User: A glycine in a loop of the GRAM domain-containing protein from Lentilactobacillus senioris is touched by both chains of a designed antibody Fv.

The target sequence is: MQDQMNGLQGTVTLGNNGIEFERQFKNGFIQIPYNQIEQVQVQIAFGKFYRGFYLITKDGKKINILTRKTKQVIHVFNRKLENGQIVRYRRNQK

The starting Fv is: VH: QVKLVESGGGVVQPGRSLRLSCEASGFTVRKRNMHWVRQAPGKGLEWVAVIQYGGRYKYYADSVKGRFTISRDNSKNTVFMQMDSLRAEDTAVYYCHRGQSTDNGERDYWGQGTLVTVSS VL: DIQMTQSPSTLSASVGDRVTITCRASQSILEQLAWYQQKAGKAPKLLIYKASNLASGVPSRFSGSGSETDFTLTISSLQPDDVATYYCQQDVIIPYTFGQGTKVEIK

Folding the sequences together gives this model.
Amino acid sequence: MQDQMNGLQGTVTLGNNGIEFERQFKNGFIQIPYNQIEQVQVQIAFGKFYRGFYLITKDGKKINILTRKTKQVIHVFNRKLENGQIVRYRRNQK
Amino acid sequence: QVKLVESGGGVVQPGRSLRLSCEASGFTVRKRNMHWVRQAPGKGLEWVAVIQYGGRYKYYADSVKGRFTISRDNSKNTVFMQMDSLRAEDTAVYYCHRGQSTDNGERDYWGQGTLVTVSS
Amino acid sequence: DIQMTQSPSTLSASVGDRVTITCRASQSILEQLAWYQQKAGKAPKLLIYKASNLASGVPSRFSGSGSETDFTLTISSLQPDDVATYYCQQDVIIPYTFGQGTKVEIK
Repeated sequence: MQDQMNGLQGTVTLGNNGIEFERQFKNGFIQIPYNQIEQVQVQIAFGKFYRGFYLITKDGKKINILTRKTKQVIHVFNRKLENGQIVRYRRNQK
Repeated sequence: QVKLVESGGGVVQPGRSLRLSCEASGFTVRKRNMHWVRQAPGKGLEWVAVIQYGGRYKYYADSVKGRFTISRDNSKNTVFMQMDSLRAEDTAVYYCHRGQSTDNGERDYWGQGTLVTVSS
Repeated sequence: DIQMTQSPSTLSASVGDRVTITCRASQSILEQLAWYQQKAGKAPKLLIYKASNLASGVPSRFSGSGSETDFTLTISSLQPDDVATYYCQQDVIIPYTFGQGTKVEIK
């Protein structure tokens, strides 16, 4: 299963303390603690398919995550984050 | 105990403005996502807006986007909604709402509502 | 936006009857479904959260079930105090959305 973080291929894992990403074919490991997540913007295609999400961190970083496990990730976020931190991603508002 | 009290409703003509207030006690509004929900007479509930904790992010229903602005004053522990360019279809009871919490024994909370009537 | 469709719009039953209200979402909302009770002239009151969890202080005759898109609120034995309008709400993704409501009456 191949996930992406900002275009880099790897594996998304949900740990007790944060969402984790391990790069494919290279040493590289990123953990984003749940308490550093300010907002989750969910990408929904044609009204029903969860494709991925952006994470907005408290320090202002925007991280694009694409994974076929997006529903499972949202389920965990609903348990780890406060209600109201998950929004629908909207492209251009015009 | 947690309490939410709305105020600022009234009767106004279309095109005018009103500012709603929601004063909270028993918790700090800064640390919660705070919502407005409205209900037109004889109709169902409609979610209107949220201000996320920290105050940086605000979201609106499409029906009010560009006309309504949610805000808060942490020193007064109060959430506001500035309603501009009011229309007849904005006529409703407006509720302040704090959603469920993961804290022990806490639940969602609603204020009593404040009536806004927009008519000529 | 995620649309929530309730059925029926109005329900009339006798005291002691088992009452069932359904709610369907236009896409999966996982288990993130709340049920609210609203009596005339009052603010809504949370009955059920996350599809099946009874909110504090709510009588045990209320129960909820379902996941993904199809959800049910059940009142095992209707009481006069249960005359109200009932709303489902998805709280998985902002903007949150409510069903259109189900008015429950005693016949």

How should I read the variants?

Reply: All structures and binding effects here are computed, not measured. H: and L: mark the binder's heavy and light chains, each numbered sequentially; unprefixed residues, like that glycine, Gly84, are the target's. Each variant is compared with the parent, the best design so far.

User: H:Tyr59 in CDR-H2 hydrogen-bonds to Gln39 and rests against Val87, while L:Lys50 in CDR-L2 grazes Asn78. Does H:Tyr59Pro + L:Lys50Pro improve predicted binding?

Reply: No, it makes predicted binding worse. The Fv docks differently, with H:Pro59 against Phe25 and L:Pro50 lacking a steady partner. Losing the tyrosine's contacts or constraining either backbone could be responsible.

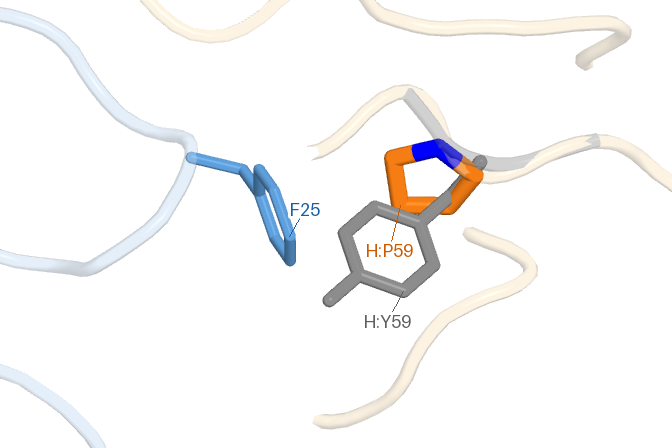
H:Tyr59Pro near Phe25, with the parent laid onto the new pose; close-ups show old side chains gray, new ones orange and target residues blue. Each close-up shows one of several predicted models, with close polar atoms joined by dashes; the text counts only contacts that most of the models share.

User: H:Thr102 in CDR-H3 only brushes Glu82. Any binding penalty from H:Thr102Pro?

Reply: None; it's a predicted bonus, and this becomes the parent. The proline packs against Lys80 and Leu81, while H:Asn33 and H:Gln100 gain backbone hydrogen bonds with Glu82 and Asn83. Its ring probably holds CDR-H3 in a shape that suits this target loop.

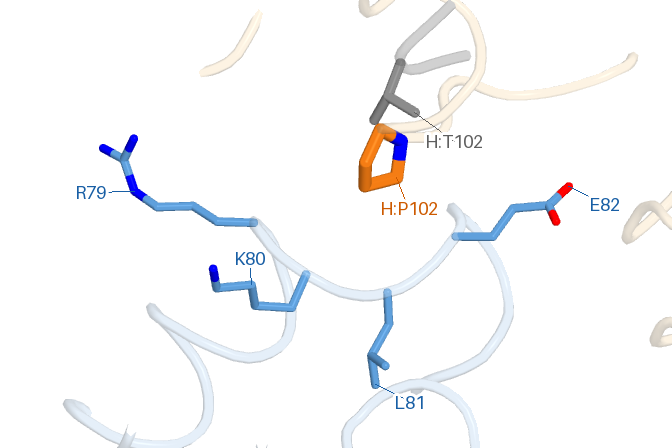
H:Thr102Pro beside Arg79, Lys80, Leu81 and Glu82.

User: L:Ile94 in CDR-L3 contacts Gly84, Ile86 and Val87, pairing its backbone with Ile86 and Arg88. Consider L:Ile94Ala. Does it raise, lower or preserve binding?

Reply: It lowers predicted binding sharply, and no reliable docking emerges. Alanine can make the same backbone bonds, so this parent probably depends on the larger side chain to seat CDR-L3 against the target strand.

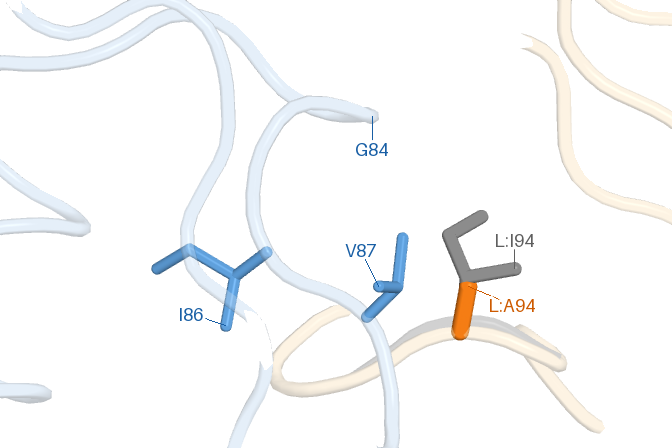
L:Ile94Ala with Gly84, Ile86 and Val87.

User: L:Glu31 in CDR-L1 lies against His75 and forms a salt bridge with Arg79. Does L:Glu31Arg make the binder stick better?

Reply: No, modelled binding gets worse. The arginine finds no lasting contact, and new salt bridges elsewhere, to Lys80 and Arg88, don't compensate. A positive charge is probably unwelcome beside this basic helix.

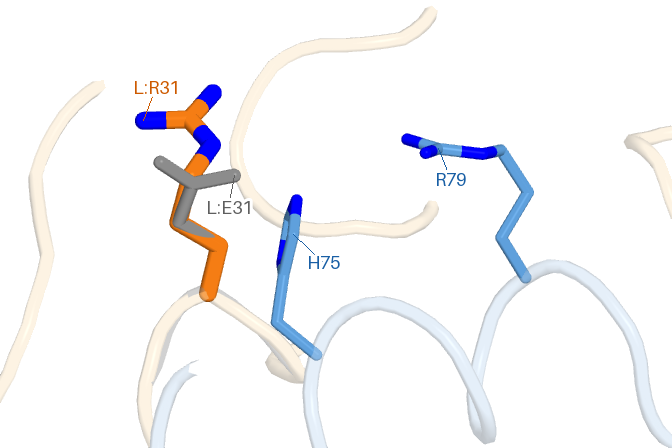
L:Glu31Arg near His75 and Arg79.

User: H:Gln52 in CDR-H2 hydrogen-bonds to Gln39 and the Gly84 backbone. L:Ile29 in CDR-L1 grazes Tyr50, and L:Pro95 in CDR-L3 grazes Arg90. Is H:Gln52Glu + L:Ile29Tyr + L:Pro95Ala bad news?

Reply: Yes, very bad news for predicted binding, with no trustworthy complex. Glutamate cannot donate hydrogen bonds as glutamine does, and the other swaps may reshape their loops, but the blame can't be divided.

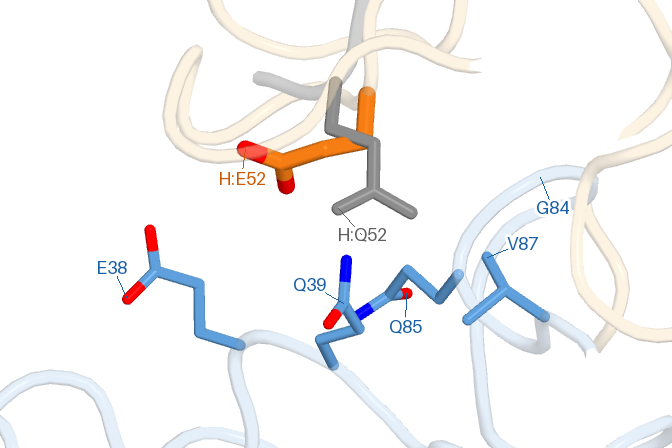
H:Gln52Glu near Glu38, Gln39 and Gly84, with the variant laid onto the parent's pose.

User: L:Leu30 in CDR-L1 rests on Lys71, Ile74 and His75. L:Val92 in CDR-L3 lightly touches Tyr50, Ile74, Asn78 and Ile86. Does L:Leu30Asn + L:Val92Ile improve binding?

Reply: Yes, in the predictions, and both swaps carry forward. L:Asn30 hydrogen-bonds to the Lys71 backbone and L:Ile92 packs against Ile74, while L:Gln27 and L:Ser28 gain bonds to Tyr50 and Lys71. The pair plausibly divides the work, one supplying a polar bond and the other taking over the hydrophobic contact.

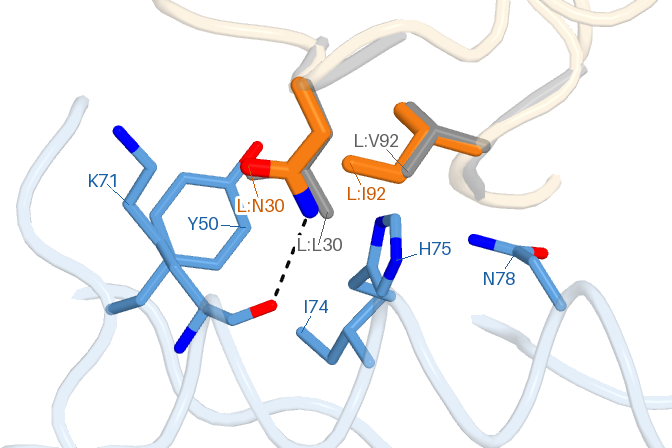
L:Leu30Asn + L:Val92Ile with Tyr50, Lys71, Ile74, His75 and Asn78.

User: H:Gln52 still bridges Gln39 and the Gly84 backbone. Any penalty from H:Gln52Arg?

Reply: Yes, a large predicted penalty, and the model finds no convincing placement. This swap stands alone, so the position itself matters. A compact, neutral amide seems to fit here better than a charged side chain.

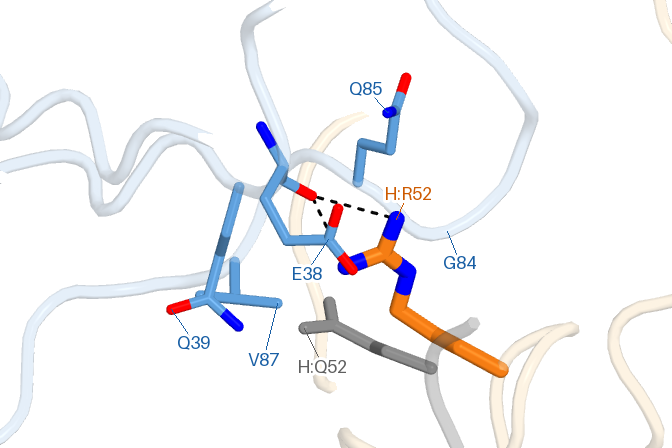
H:Gln52Arg near Glu38, Gln39 and Gly84.

User: H:Gly55 in CDR-H2 has no steady contact, and L:Asp91 in CDR-L3 brushes Asn78 and Asn83. Does H:Gly55Ser + L:Asp91Thr raise, lower or preserve binding?

Reply: It lowers computed binding. The serine has no partner either, and the threonine only skims Asn78. H:Tyr59 trades Gln39 for Arg88 and Arg90, and H:Gln100 loses its backbone bond with Asn83. A looser hold on Asn83 may contribute, though the contacts give no clear cause.

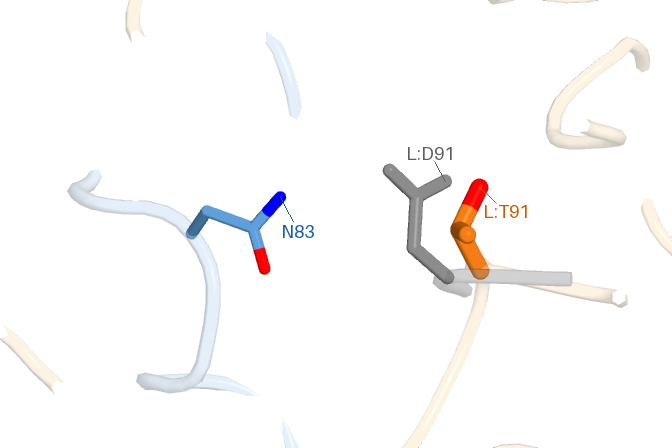
L:Asp91Thr beside Asn83.

User: H:Arg32 in CDR-H1 forms a salt bridge with Glu82, and L:Ile29 grazes Tyr50. Would H:Arg32Ile + L:Ile29Asn make the binder stick better?

Reply: No, it is expected to bind far worse. Neither new residue holds a target contact, and the heavy chain loses contacts with Gln39, Lys58 and Asn83. The missing salt bridge is an obvious suspect, but the asparagine might also unsettle CDR-L1.

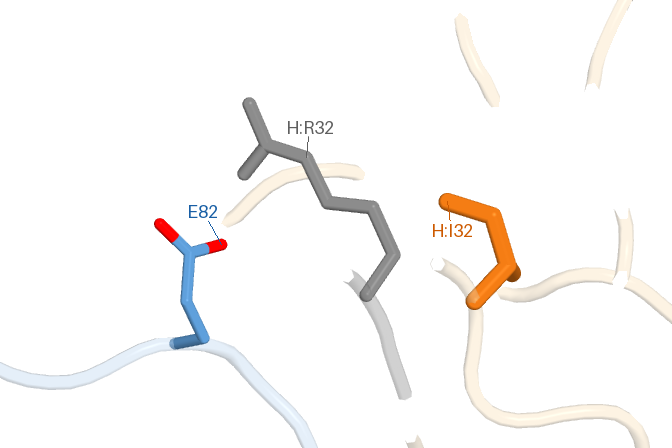
H:Arg32Ile beside Glu82.

User: H:Gly99 in CDR-H3 just reaches Asn83. L:Tyr96 in CDR-L3 lies against Asn83 and hydrogen-bonds to it and to the Gly84 backbone. Is H:Gly99Pro + L:Tyr96Val bad news?

Reply: Yes, predicted binding falls steeply, with no dependable docking. Valine has neither tyrosine's reach nor its hydroxyl, and proline may distort CDR-H3. Either could spoil the fit around Asn83.

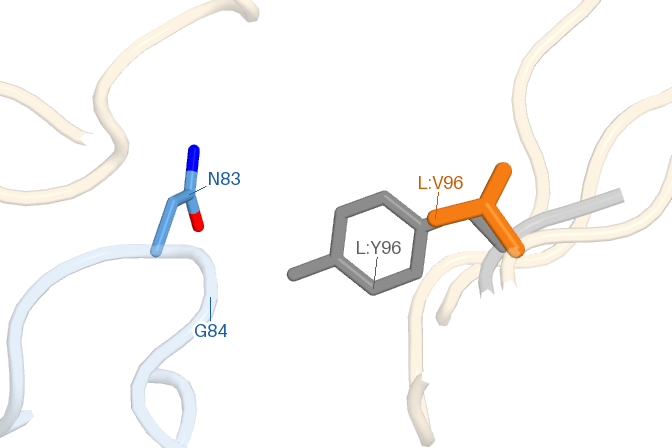
L:Tyr96Val with Asn83 and Gly84.

User: L:Ile29 still makes only glancing contact with Tyr50. Does L:Ile29Tyr on its own improve binding?

Reply: No, it makes predicted binding much worse. The tyrosine merely skims Tyr50 and Lys71. L:Gln32 gains bonds to the helix, but L:Glu31 loses His75 and Arg79, and L:Ile92 leaves Ile74. The isoleucine probably supports CDR-L1 from within, positioning its neighbours, so this swap may also have hurt the earlier triple variant.

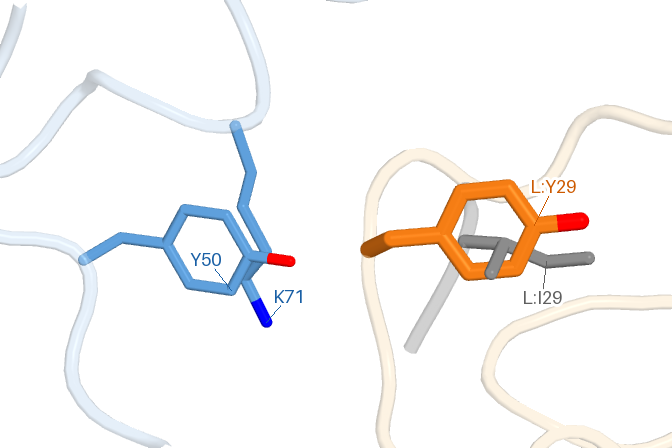
L:Ile29Tyr near Tyr50 and Lys71.

User: In CDR-H2, H:Gly55 has no partner and H:Tyr57 covers Glu38, Gln39 and Ile56. L:Ile93 in CDR-L3 sits against Val42, Tyr50, Val87 and Arg88. Any penalty from H:Gly55Ser + H:Tyr57Thr + L:Ile93Leu?

Reply: None predicted, and no bonus either, so the parent stays. The serine remains unpaired, the threonine hydrogen-bonds to Glu38, and the leucine exchanges Tyr50 for Ile86. H:Tyr59 lets go of Gln39. Gains and losses may simply cancel.

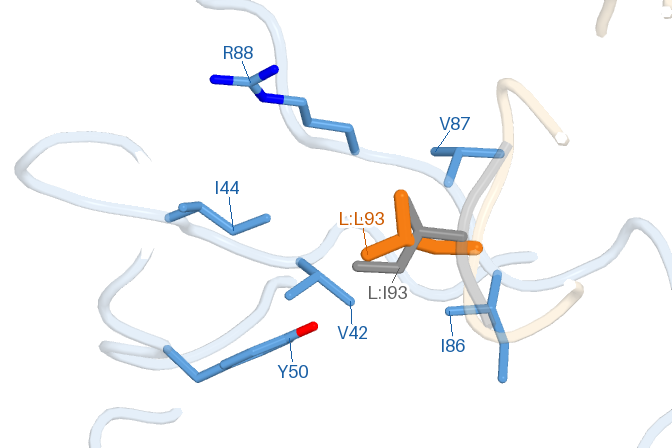
L:Ile93Leu among Val42, Ile44, Tyr50, Ile86, Val87 and Arg88.

User: H:Tyr53 in CDR-H2 bonds to the Ile37 backbone and contacts Glu38, Lys58 and Gln85. L:Ile93 sits as before, and L:Ile94 touches Gly84 and Val87 while pairing with Ile86 and Arg88. Does H:Tyr53Lys + L:Ile93Leu + L:Ile94Ala raise, lower or preserve binding?

Reply: It raises predicted binding greatly, giving a new parent. H:Lys53 forms a salt bridge with Glu82, L:Leu93 again reaches Ile86, and L:Ala94 keeps the backbone pairing and Val87 contact. H:Asn33, H:His35 and H:Val50 gain contacts along Glu82 to Gly84, while hydrogen bonds to Gln39 disappear.

The target loop may settle more snugly between the chains, though no single swap can take the credit. L:Ile94Ala alone was very costly in an earlier parent, so its effect appears to depend on its surroundings.

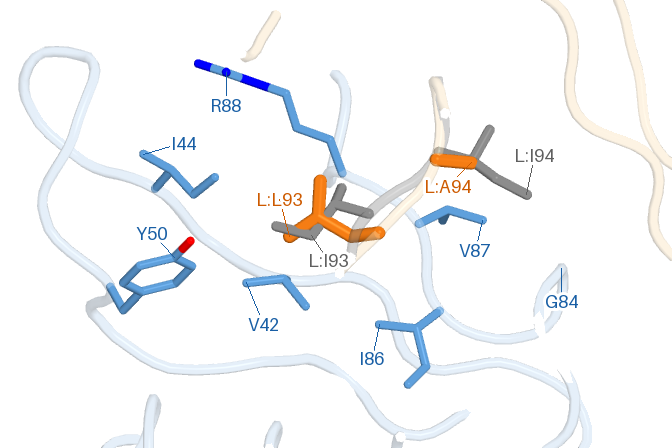
L:Ile93Leu + L:Ile94Ala with Val42, Tyr50, Gly84, Ile86, Val87 and Arg88.

User: H:Asn33 in CDR-H1 hydrogen-bonds with Glu82 and the Asn83 backbone, L:Ile29 grazes Tyr50, and L:Asn30 bonds to the Lys71 backbone. Does H:Asn33Arg + L:Ile29Trp + L:Asn30Tyr make the binder stick better?

Reply: No, modelled binding is far worse, without a credible complex. All three swaps add bulk, which could crowd the target loop or deform CDR-L1. Their separate effects are unknown.

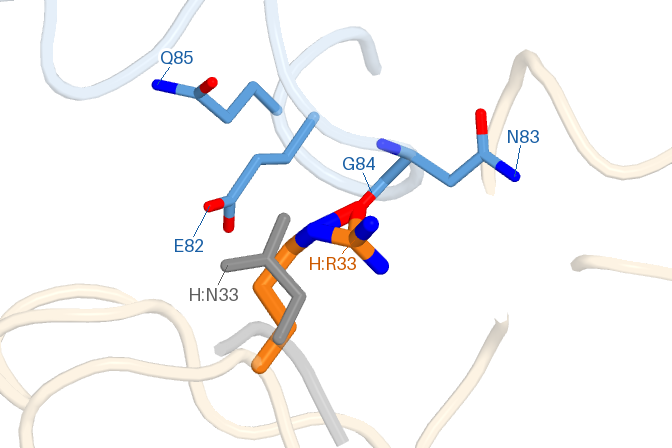
H:Asn33Arg near Glu82, Asn83, Gly84 and Gln85.

User: H:Tyr59 now lies against Val87 and hydrogen-bonds to Arg90 and the Arg88 backbone. H:Pro102 rests on Leu81 and Glu82. Is H:Tyr59Asn + H:Pro102Leu bad news?

Reply: Yes, the predicted loss is large and the docking becomes uncertain. Asparagine is probably too short to replace the tyrosine, and leucine gives up proline's rigidity; either or both may matter.

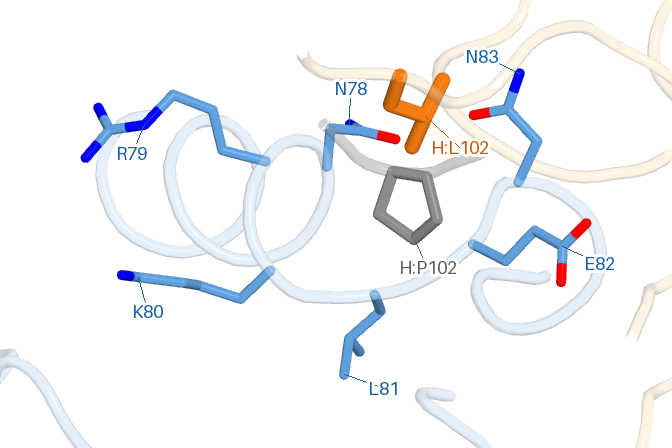
H:Pro102Leu beside the stretch from Asn78 to Asn83.

User: L:Ile92 contacts Ile74 and bonds to Asn78 through its backbone. L:Leu93 touches Val42, Ile86, Val87 and Arg88. L:Tyr96 covers Asn83 and Gly84, bonding to the Gly84 and Ile86 backbones. Does L:Ile92Gln + L:Leu93Pro + L:Tyr96Gly improve binding?

Reply: No, it makes predicted binding far worse. The glutamine hydrogen-bonds to Asn78, Asn83, Gly84 and Ile86 but leaves Ile74, the proline loses Arg88, and the glycine holds nothing. New polar bonds apparently cannot replace the lost packing.

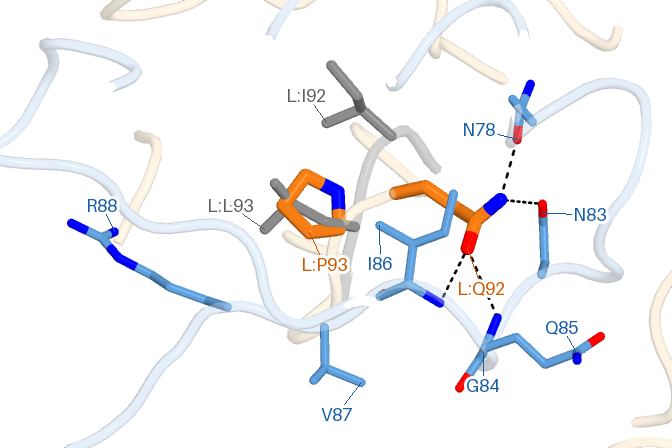
L:Ile92Gln + L:Leu93Pro near Asn78 and the stretch from Asn83 to Arg88.

User: Which design comes out best, and what does this target want?

Reply: The best carries H:Tyr53Lys + H:Thr102Pro + L:Leu30Asn + L:Val92Ile + L:Ile93Leu + L:Ile94Ala. It is predicted to bind far better than the start, with a confidently modelled interface.

Its sequence is: VH: QVKLVESGGGVVQPGRSLRLSCEASGFTVRKRNMHWVRQAPGKGLEWVAVIQKGGRYKYYADSVKGRFTISRDNSKNTVFMQMDSLRAEDTAVYYCHRGQSPDNGERDYWGQGTLVTVSS VL: DIQMTQSPSTLSASVGDRVTITCRASQSINEQLAWYQQKAGKAPKLLIYKASNLASGVPSRFSGSGSETDFTLTISSLQPDDVATYYCQQDILAPYTFGQGTKVEIK

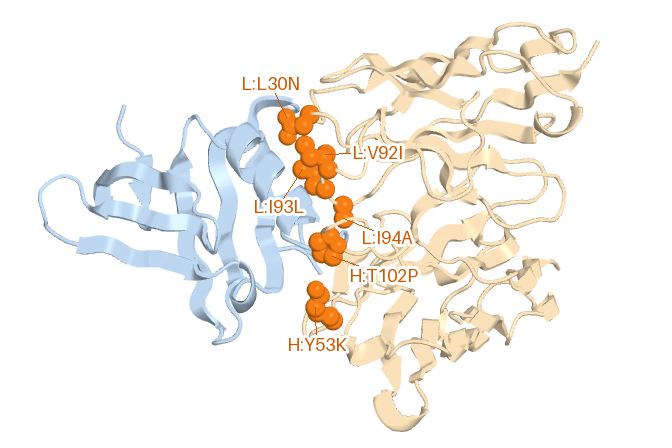
The final complex, with the target pale blue, the binder pale orange and side chains that differ from the start as orange spheres.

The predictions favor enclosing the loop from Leu81 to Gly84: positive H:Arg32 and H:Lys53 at Glu82, neutral amides at H:Asn33 and H:Gln52, rigid H:Pro102, and aromatic L:Tyr96. Along the following strand, they favor aliphatic L:Leu93, backbone pairing from L:Ala94, and H:Tyr59 reaching Val87 and Arg90. The helix suits polar L:Asn30, acidic L:Glu31 and hydrophobic L:Ile92 against Ile74.

They disfavor charge in place of H:Gln52, a positive residue in place of L:Glu31, and replacing L:Ile29 despite its slight contact. Shrinking H:Tyr59 or L:Tyr96 also looks risky, though that evidence comes only from combined swaps. Small L:Ala94 is favored only together with its companion changes.